Client: How does an antibody grip a site where hydrophobic strands lie among lysines and acidic residues? The target is a DUF4176 domain-containing protein from Eubacteriales.

Target: MRGMNAMKEEKFLPLGSVIIVKGSVKKLVLIGRGVVAIFKGEQKYFDYVACTYPEGLIGENVLYLNHEDIEEVIQKGFQDEDDFRMQKSLKEHLDGLLKIENES

Starting Fv: VH: EVQLVESGAEVKKPGSSVKVSCKASGDNFEWYAYSWVRQAPGQGLEWMGGILLALESENYAQKFQGRVTITADESTSTAYMELSSLRSEDTAVYYCARVDPGGQLYLYYDYGFDVWGQGTTVTVSS VL: QSALTQPASVSGSLGQSVTISCTGSSSDVGNLDYVSWYQQHPGKAPNLMIYDTKRASGVSNRFSGSKSGNTASLTISGLQAEDEADYYCSSAAGRNIFVFGGGTKLTVL

Backbone model:
């Protein structure tokens, strides 16, 4: 299945990935992808939502972050065909939203 | 509404240290980034550094690297800034500041500082 | 020295408009995404006016922010006497690392 000539192009890290963000040594666990949060009464898009490791999700204490915030990926999370399908769905949805917001 | 209350004015001699406190109201103290910004008389604002306890993150402006230490105590919801080896040029008002996200709790660097302490005047004179 | 350059002063008459610029001076700090603007009256703490081109809560629509390339701008229309103050821009210089511009004194004539 995983032929070296046909590597899938991934836009998002898998759920359960453990990362470190720039300026920190605290490990975070990615628990959501392609999310919209409310900041100052307005919706704002983020690539990921994370909780701290090893604490996990405590109440509603999470961090919203983007690809460029990531300094290091300690461990990629589990990934199979379900994740690849989800990645495609996320990309299709976000392409619509980002074209409306961005002029990139 | 979150409020930041700073410690009182200080008069210091050159070569000594000063430690300014900033007590925050509200919940989730460890999940907000607290910054320190100073302003010398007749001069502009100058970011010194900041702390975010939940990320074990401390950052300092290069100018102050080695002289400033920013800490925080979750149990008292208080951030601290200590500046050592004081010089007359360190005479300034020292502000603490943070973001109020107004919704979901986190991710601060794309918002301005909308919560400010009242400022602490530190005078360094011989 | 500041990595964000502002004019030292600007002036305008009551009822007119003024624009204050904020320009990044190096590639290390020239990212002007999420520029913020602060108003400061003498003896007071800074007050957030604009974040990422949006008005902060309670700020008059006479204040607007914009950006183009490596320059952000604060425009104040319908100048009033109370607008006479110092104005600072700020930008991220890295994750949780910030810089301020040198400040601009606005005089209302």
């Amino acid at each position: 299945m995983r032929g070296m000539n046909a590597m899938k192009e991934e836009k998002f890290l898998p759920l359960g990935s453990v990362i470190i963000v720039k300026g920190s040594v605290k490990k975070l666990v990615l628990i959501g992808r392609g999310v919209v949060a409310i900041f100052k009464g307005e919706q704002k898009y983020f690539d990921y939502v994370a909780c701290t490791y090893p604490e996990g999700l405590i109440g509603e204490n999470v961090l919203y972050l983007n690809h460029e915030d990531i300094e290091e990926v300690i461990q990629k999370g589990f990934q199979d065909e379900d994740d690849f399908r989800m990645q495609k769905s996320l990309k299709e949805h976000l392409d619509g939203l980002l074209k409306i917001e961005n002029e990139s | 509404e979150v409020q930041l209350v700073e410690s009182g004015a200080e008069v210091k001699k050159p070569g000594s240290s000063v430690k300014v406190s900033c007590k925050a109201s509200g919940d989730n103290f460890e999940w907000y980034a607290y910054s320190w910004v100073r302003q010398a008389p007749g001069q502009g604002l100058e970011w010194m550094g900041g702390i975010l306890l939940a990320l074990e993150s401390e950052n300092y402006a290069q100018k102050f690297q080695g002289r400033v230490t920013i800490t925080a105590d979750e149990s008292t919801s208080t951030a601290y800034m200590e500046l050592s080896s004081l010089r007359s040029e360190d005479t300034a008002v020292y502000y603490c500041a943070r973001v109020d996200p107004g919704g979901q709790l986190y991710l601060y660097y794309d918002y301005g500082f909308d919560v400010w302490g009242q400022g602490t005047t530190v005078t360094v004179s011989s | 020295q500041s990595a964000l350059t502002q004019p030292a002063s600007v002036s305008g008459s009551l009822g007119q408009s003024v624009t204050i610029s904020c320009t990044g001076s190096s590639s290390d700090v020239g990212n002007l995404d999420y520029v913020s603007w602060y108003q400061q009256h003498p003896g007071k703490a800074p007050n957030l006016m604009i974040y990422d081109t949006k008005r902060a809560s309670g700020v008059s629509n006479r204040f607007s922010g914009s950006k183009s390339g490596n320059t952000a701008s604060l425009t104040i229309s319908g100048l009033q006497a109370e607008d006479e103050a110092d104005y600072y821009c700020s930008s991220a210089a890295g994750r949780n690392i910030f810089v301020f511009g040198g400040g601009t004194k606005l005089t209302v004539l």

Consultant: It must cover nonpolar surface while accommodating those charges. All structures and outcomes here come from prediction, not from measured binding. Numbering is sequential along each chain; binder residues are marked VH or VL, and the rest are the target's.

Client: What about VH L55G, S57T and Y111F?

Consultant: VH Leu55 rests on Leu28 and Leu63, VH Ser57 hydrogen-bonds to Gly23, and VH Tyr111 meets Phe39 and Lys40. The modelled interface deteriorates sharply, leaving no reliable pose. Removing leucine's nonpolar bulk may contribute.

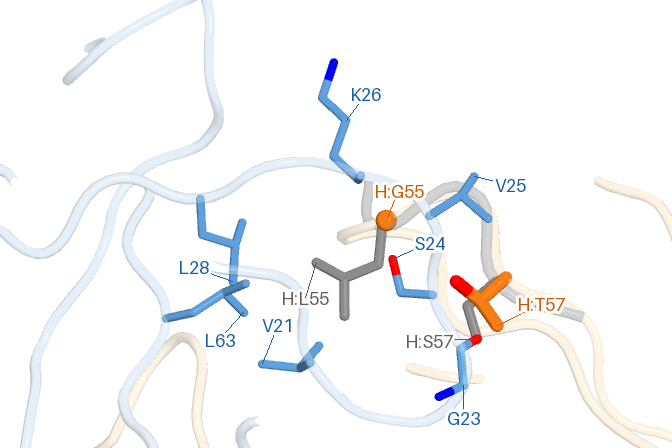
VH L55G and S57T overlaid on the parent's pose near Gly23 and Leu28, with old side chains gray, new ones orange and target residues blue. Here and below, any dashes link polar atoms that lie close in one sampled model; the text follows the consensus of the predictions, so the two can differ.

Client: And VH S57F and D114S with VL Y34V?

Consultant: VH Ser57 bonds to Gly23's backbone, VH Asp114 lacks steady contact, and VL Tyr34 grazes Lys44. Predicted binding weakens greatly. Placement is uncertain, but phenylalanine cannot supply serine's hydroxyl.

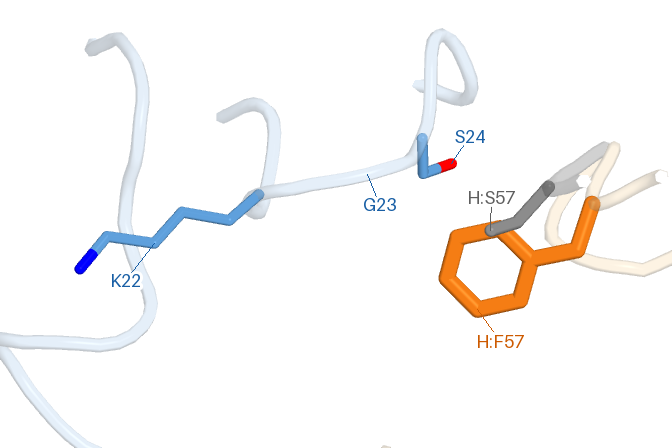
VH S57F beside Lys22, Gly23 and Ser24.

Client: VH W31V, L105M and Y109F?

Consultant: VH Trp31 covers Thr52, Asn61 and Leu63, VH Leu105 is unengaged, and VH Tyr109 brushes Asp69. The modelled interface deteriorates. Methionine reaches Leu63, but valine only skims Asn61, suggesting the broad ring is missed.

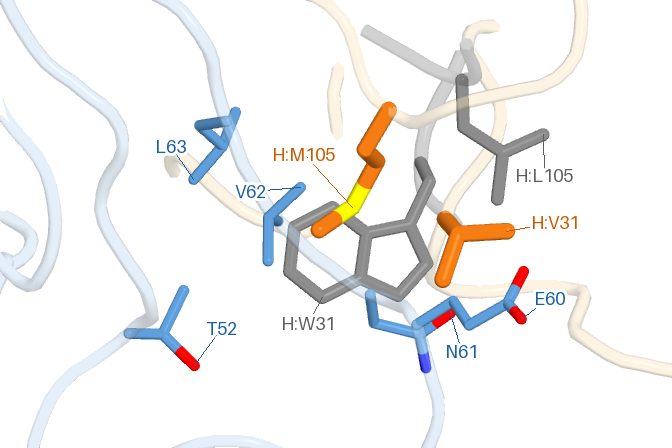
VH L105M and W31V near Asn61 and Leu63.

Client: How about VH N28L, L107A and D110W?

Consultant: VH Asn28 grazes Asn61, VH Leu107 brushes Tyr64, Leu65 and Asp69, and VH Asp110 has no steady partner. Binding is far less likely, by the model. No dependable pose emerges, and those faint contacts don't explain why.

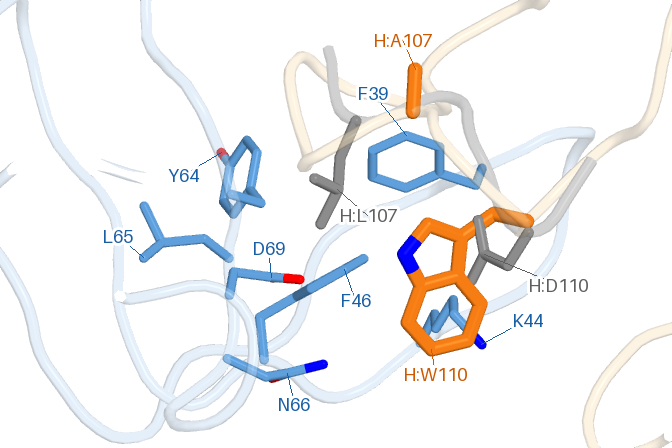
VH L107A and D110W overlaid on the parent's pose near Phe46 and Tyr64.

Client: VH W31V with E56V?

Consultant: Besides the tryptophan over Leu63, this replaces VH Glu56, which forms a salt bridge with Lys26. The pair is predicted to weaken binding severely. Docking is unresolved, plausibly because packing and charge pairing go together.

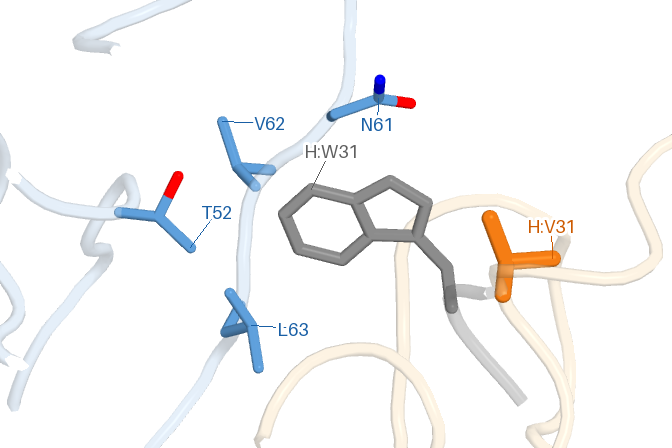
VH W31V near Thr52, Asn61 and Leu63.

Client: VH L55D with E56F?

Consultant: The leucine contacts Leu28 and Leu63; the glutamate pairs with Lys26. The modelled interface deteriorates greatly, with no trustworthy pose. Burying a carboxylate among leucines would probably be costly.

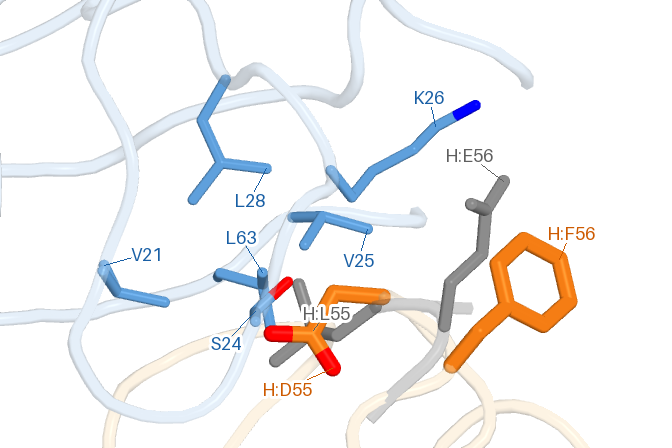
VH L55D and E56F overlaid on the parent's pose near Lys26 and Leu28.

Client: What of VH E56G, L107F and Y111L?

Consultant: The originals respectively pair with Lys26, brush Leu65, and lean on Phe39 and Lys40. Expected binding falls steeply. Without a settled pose, the cause stays unclear.

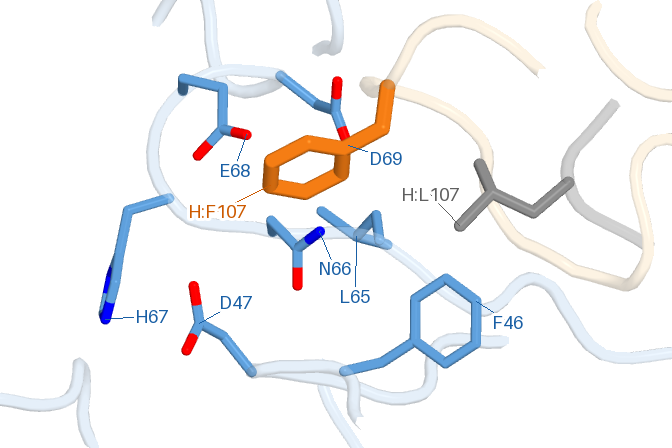
VH L107F overlaid on the parent's pose near Leu65 and Asp69.

Client: VH L55I and Y111R, plus VL Y51F?

Consultant: The leucine sits against Leu28 and Leu63, and both tyrosines touch Lys40. By the model, this design is much less likely to bind. Its position is uncertain, though arginine might repel Lys40.

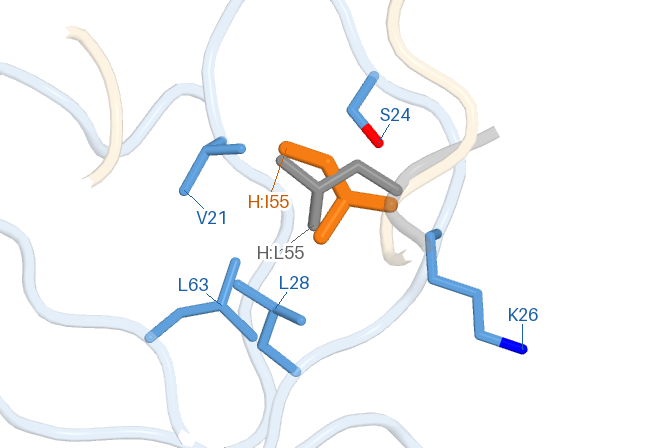
VH L55I near Val21, Leu28 and Leu63.

Client: VH L105I with Y108G?

Consultant: Neither original holds a steady contact. The modelled interface improves greatly, and this becomes the parent. VH Ile105 packs against Leu63 and forms backbone-to-backbone hydrogen bonds with Val62 and Tyr64, while VH Leu107 adds another to Tyr64. CDR-H3 thus appears to pair with a target strand. Beta-branched isoleucine may favor that extended shape and glycine may ease a turn, but their effects aren't separated.

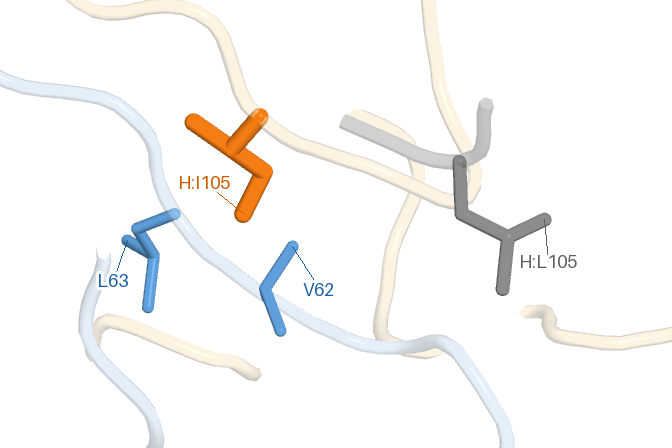
VH L105I beside Val62 and Leu63, with the old binder overlaid on the new pose.

Client: From there, VH L107W and Y109W?

Consultant: VH Leu107 now contacts Val21, Leu65 and Asp69, and VH Tyr109 lies against Lys44 and Phe46. Predicted binding weakens. VH Trp107 touches more residues, but VH Trp109 disengages, so the extra bulk may unseat part of the loop.

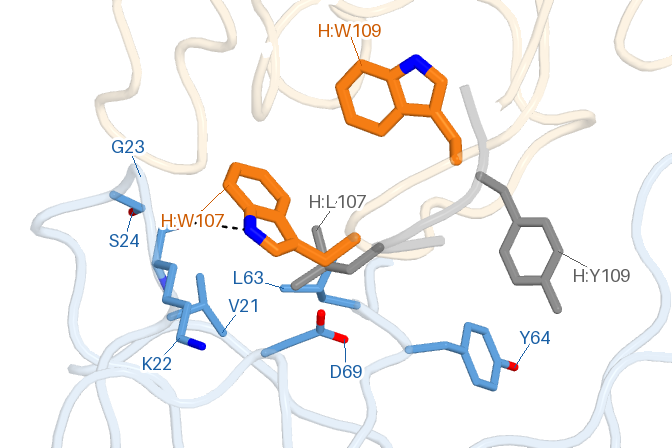
VH L107W and Y109W with Val21, Lys22 and Tyr64.

Client: VH A54V, Q104K and Y106K?

Consultant: VH Ala54 skims Lys26 and Thr52, VH Gln104 bonds to Glu60's backbone, and VH Tyr106 nestles among Phe39, Phe46 and Tyr64. The modelled interface deteriorates. VH Lys104 gains a salt bridge with Glu60, but VH Lys106 approaches Lys44, probably bringing repulsion.

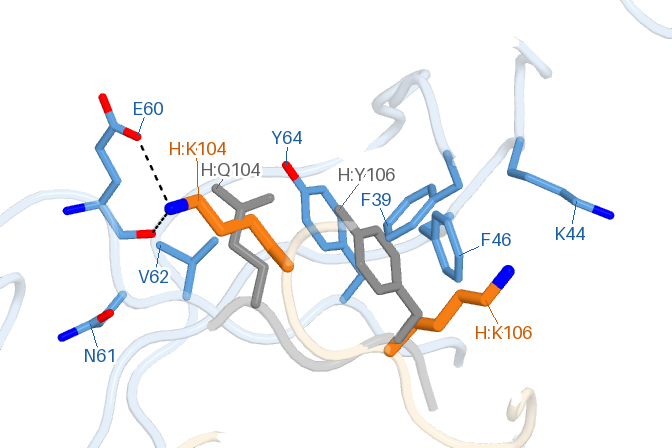
VH Y106K and Q104K near Lys44 and Glu60.

Client: And VH Q104K and Y106K with V99I instead?

Consultant: The glutamine and tyrosine both touch Tyr64; VH Val99 has no steady partner. Again the model makes binding less likely. VH Lys106 lacks the Tyr64 contact, and its charge may suit those aromatic surroundings poorly.

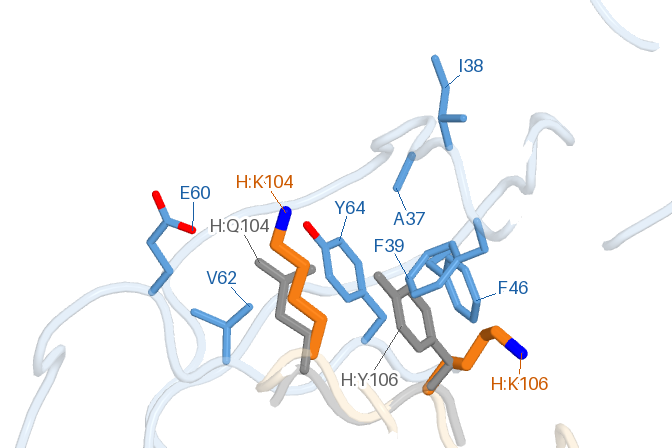
VH Y106K and Q104K near Phe39, Phe46 and Tyr64.

Client: VH E56D, Y106V and Y111I?

Consultant: The glutamate pairs with Lys26, and both tyrosines meet Phe39. These changes are predicted to weaken binding greatly. The shorter aspartate loses the salt bridge. Valine and isoleucine keep their partners, but neighboring contacts with Phe39 and Phe46 vanish, suggesting looser packing.

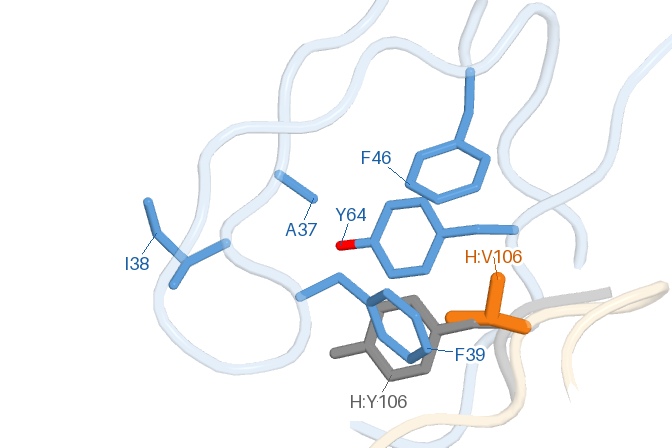
VH Y106V among Phe39, Phe46 and Tyr64.

Client: VH A54V, P101Y and Y106P?

Consultant: The alanine grazes Lys26 and Thr52, VH Pro101 touches Phe39, and VH Tyr106 occupies the aromatic patch. The modelled interface improves, so all three changes enter the parent. VH Pro106 retains Phe39 and Phe46, VH Val54 still only grazes, and VH Tyr101 has no steady contact. Proline may stiffen the loop usefully, though no design isolates it. The gain comes despite losing the Lys26 salt bridge.

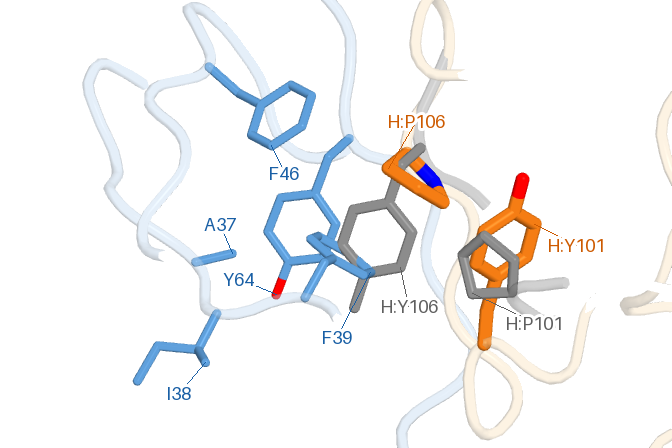
VH Y106P and P101Y with Phe39 and Phe46.

Client: What about VH V54W, L107M and G108Q?

Consultant: The valine skims Lys26 and Thr52, the leucine covers Val21, Leu63, Leu65 and Asp69, and the glycine is unengaged. Predicted binding drops sharply. Methionine preserves leucine's contacts, and the new tryptophan reaches Thr52 as VH Trp31 loses it. Crowding or the loss of glycine's flexibility could be responsible.

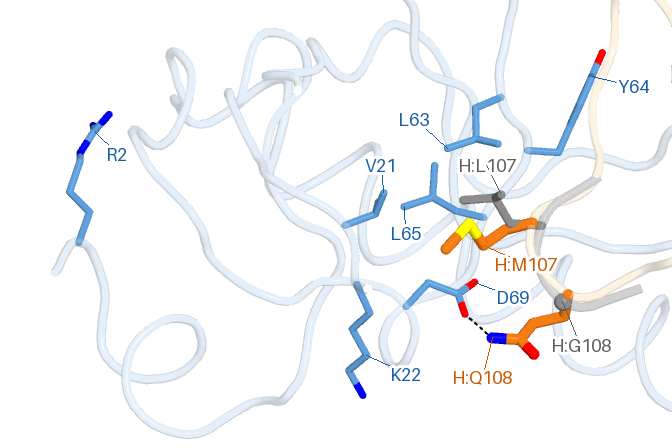
VH L107M and G108Q near Val21, Leu63 and Leu65.

Client: VH I105D with Y111F?

Consultant: The isoleucine pairs with the strand around Leu63, while the tyrosine contacts Phe39 and Lys40. The modelled interface deteriorates badly. Both positions disengage and the pose shifts, plausibly because aspartate suits neither an extended strand nor a hydrophobic neighbor.

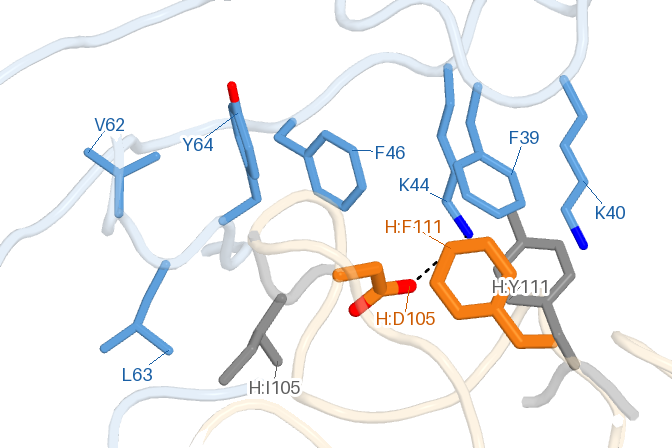
VH I105D and Y111F with Phe39 and Leu63.

Client: VH Q104K with VL F98Y?

Consultant: The glutamine touches Phe39, Val62, Tyr64 and Glu60's backbone; VL Phe98 has no steady partner. Predicted binding is essentially unchanged, and the parent stays. Lysine trades the Glu60 hydrogen bond for a salt bridge. That tolerance points to VH Y106K in the double-lysine designs, although their parent differs.

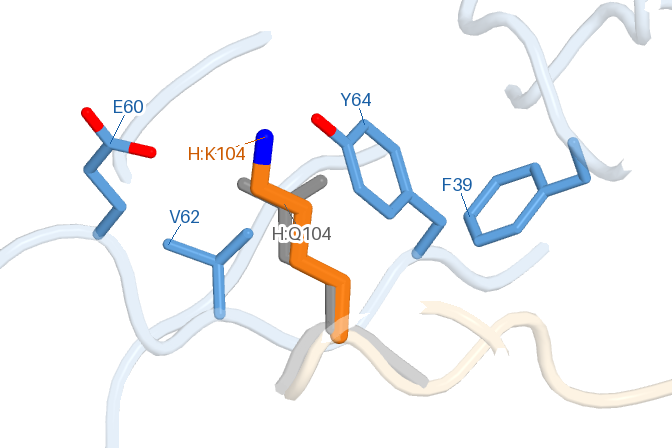
VH Q104K near Glu60 and Tyr64.

Client: VH S57G, G103Y and Y109W?

Consultant: The serine bonds to Gly23, VH Gly103's backbone bonds to Asn61, and VH Tyr109 meets Lys44 and Phe46. The model makes binding far less likely. Tryptophan keeps those partners and VH Tyr103 bonds to Val62, but the Gly23 bond disappears and VL Asp52 nears Glu42. That loss and the like charges may both hurt.

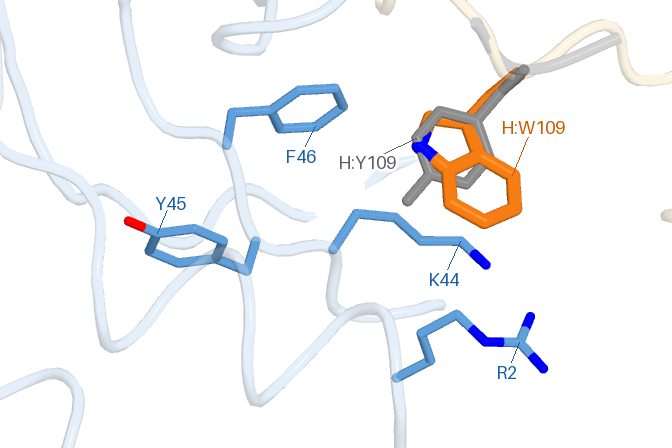
VH Y109W beside Lys44 and Phe46.

Client: Which design is best overall?

Consultant: The one carrying VH A54V, P101Y, L105I, Y106P and Y108G, whose modelled interface is far better than the starting one.

Its sequence: VH: EVQLVESGAEVKKPGSSVKVSCKASGDNFEWYAYSWVRQAPGQGLEWMGGILLVLESENYAQKFQGRVTITADESTSTAYMELSSLRSEDTAVYYCARVDYGGQIPLGYDYGFDVWGQGTTVTVSS VL: QSALTQPASVSGSLGQSVTISCTGSSSDVGNLDYVSWYQQHPGKAPNLMIYDTKRASGVSNRFSGSKSGNTASLTISGLQAEDEADYYCSSAAGRNIFVFGGGTKLTVL

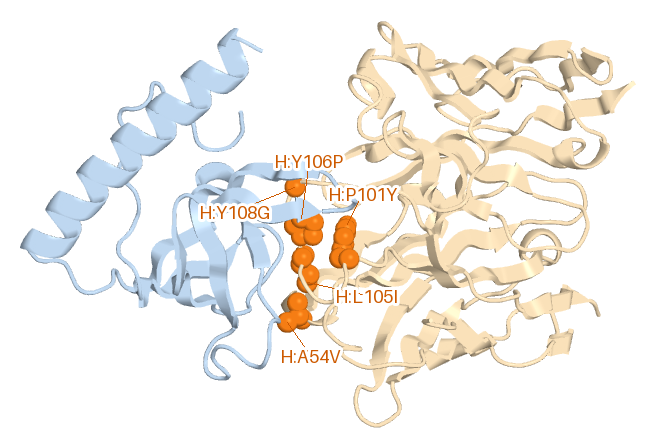
The final complex, with the target pale blue, the binder pale orange and changed side chains as orange spheres.

Client: So what does this target want?

Consultant: The predictions favor a CDR-H3 backbone paired with Val62 and Tyr64, carrying nonpolar side chains: VH Ile105 on Leu63, VH Pro106 on Phe39 and Phe46, and VH Leu107 on Val21 and Leu65, followed by flexible VH Gly108. Around it, they favor broad VH Trp31, aliphatic VH Leu55, hydrogen-bonding VH Ser57, and aromatic VH Tyr109 and VH Tyr111. VH Asp114, VL Lys54 and VL Arg95 complement the charges of Lys40, Glu42 and Asp69 respectively.

They disfavor aspartate at VH 55 or 105, lysine at VH 106, shrinking VH 31, and bulk that merely adds contacts. Because the changes come in groups, each single-position preference remains an inference.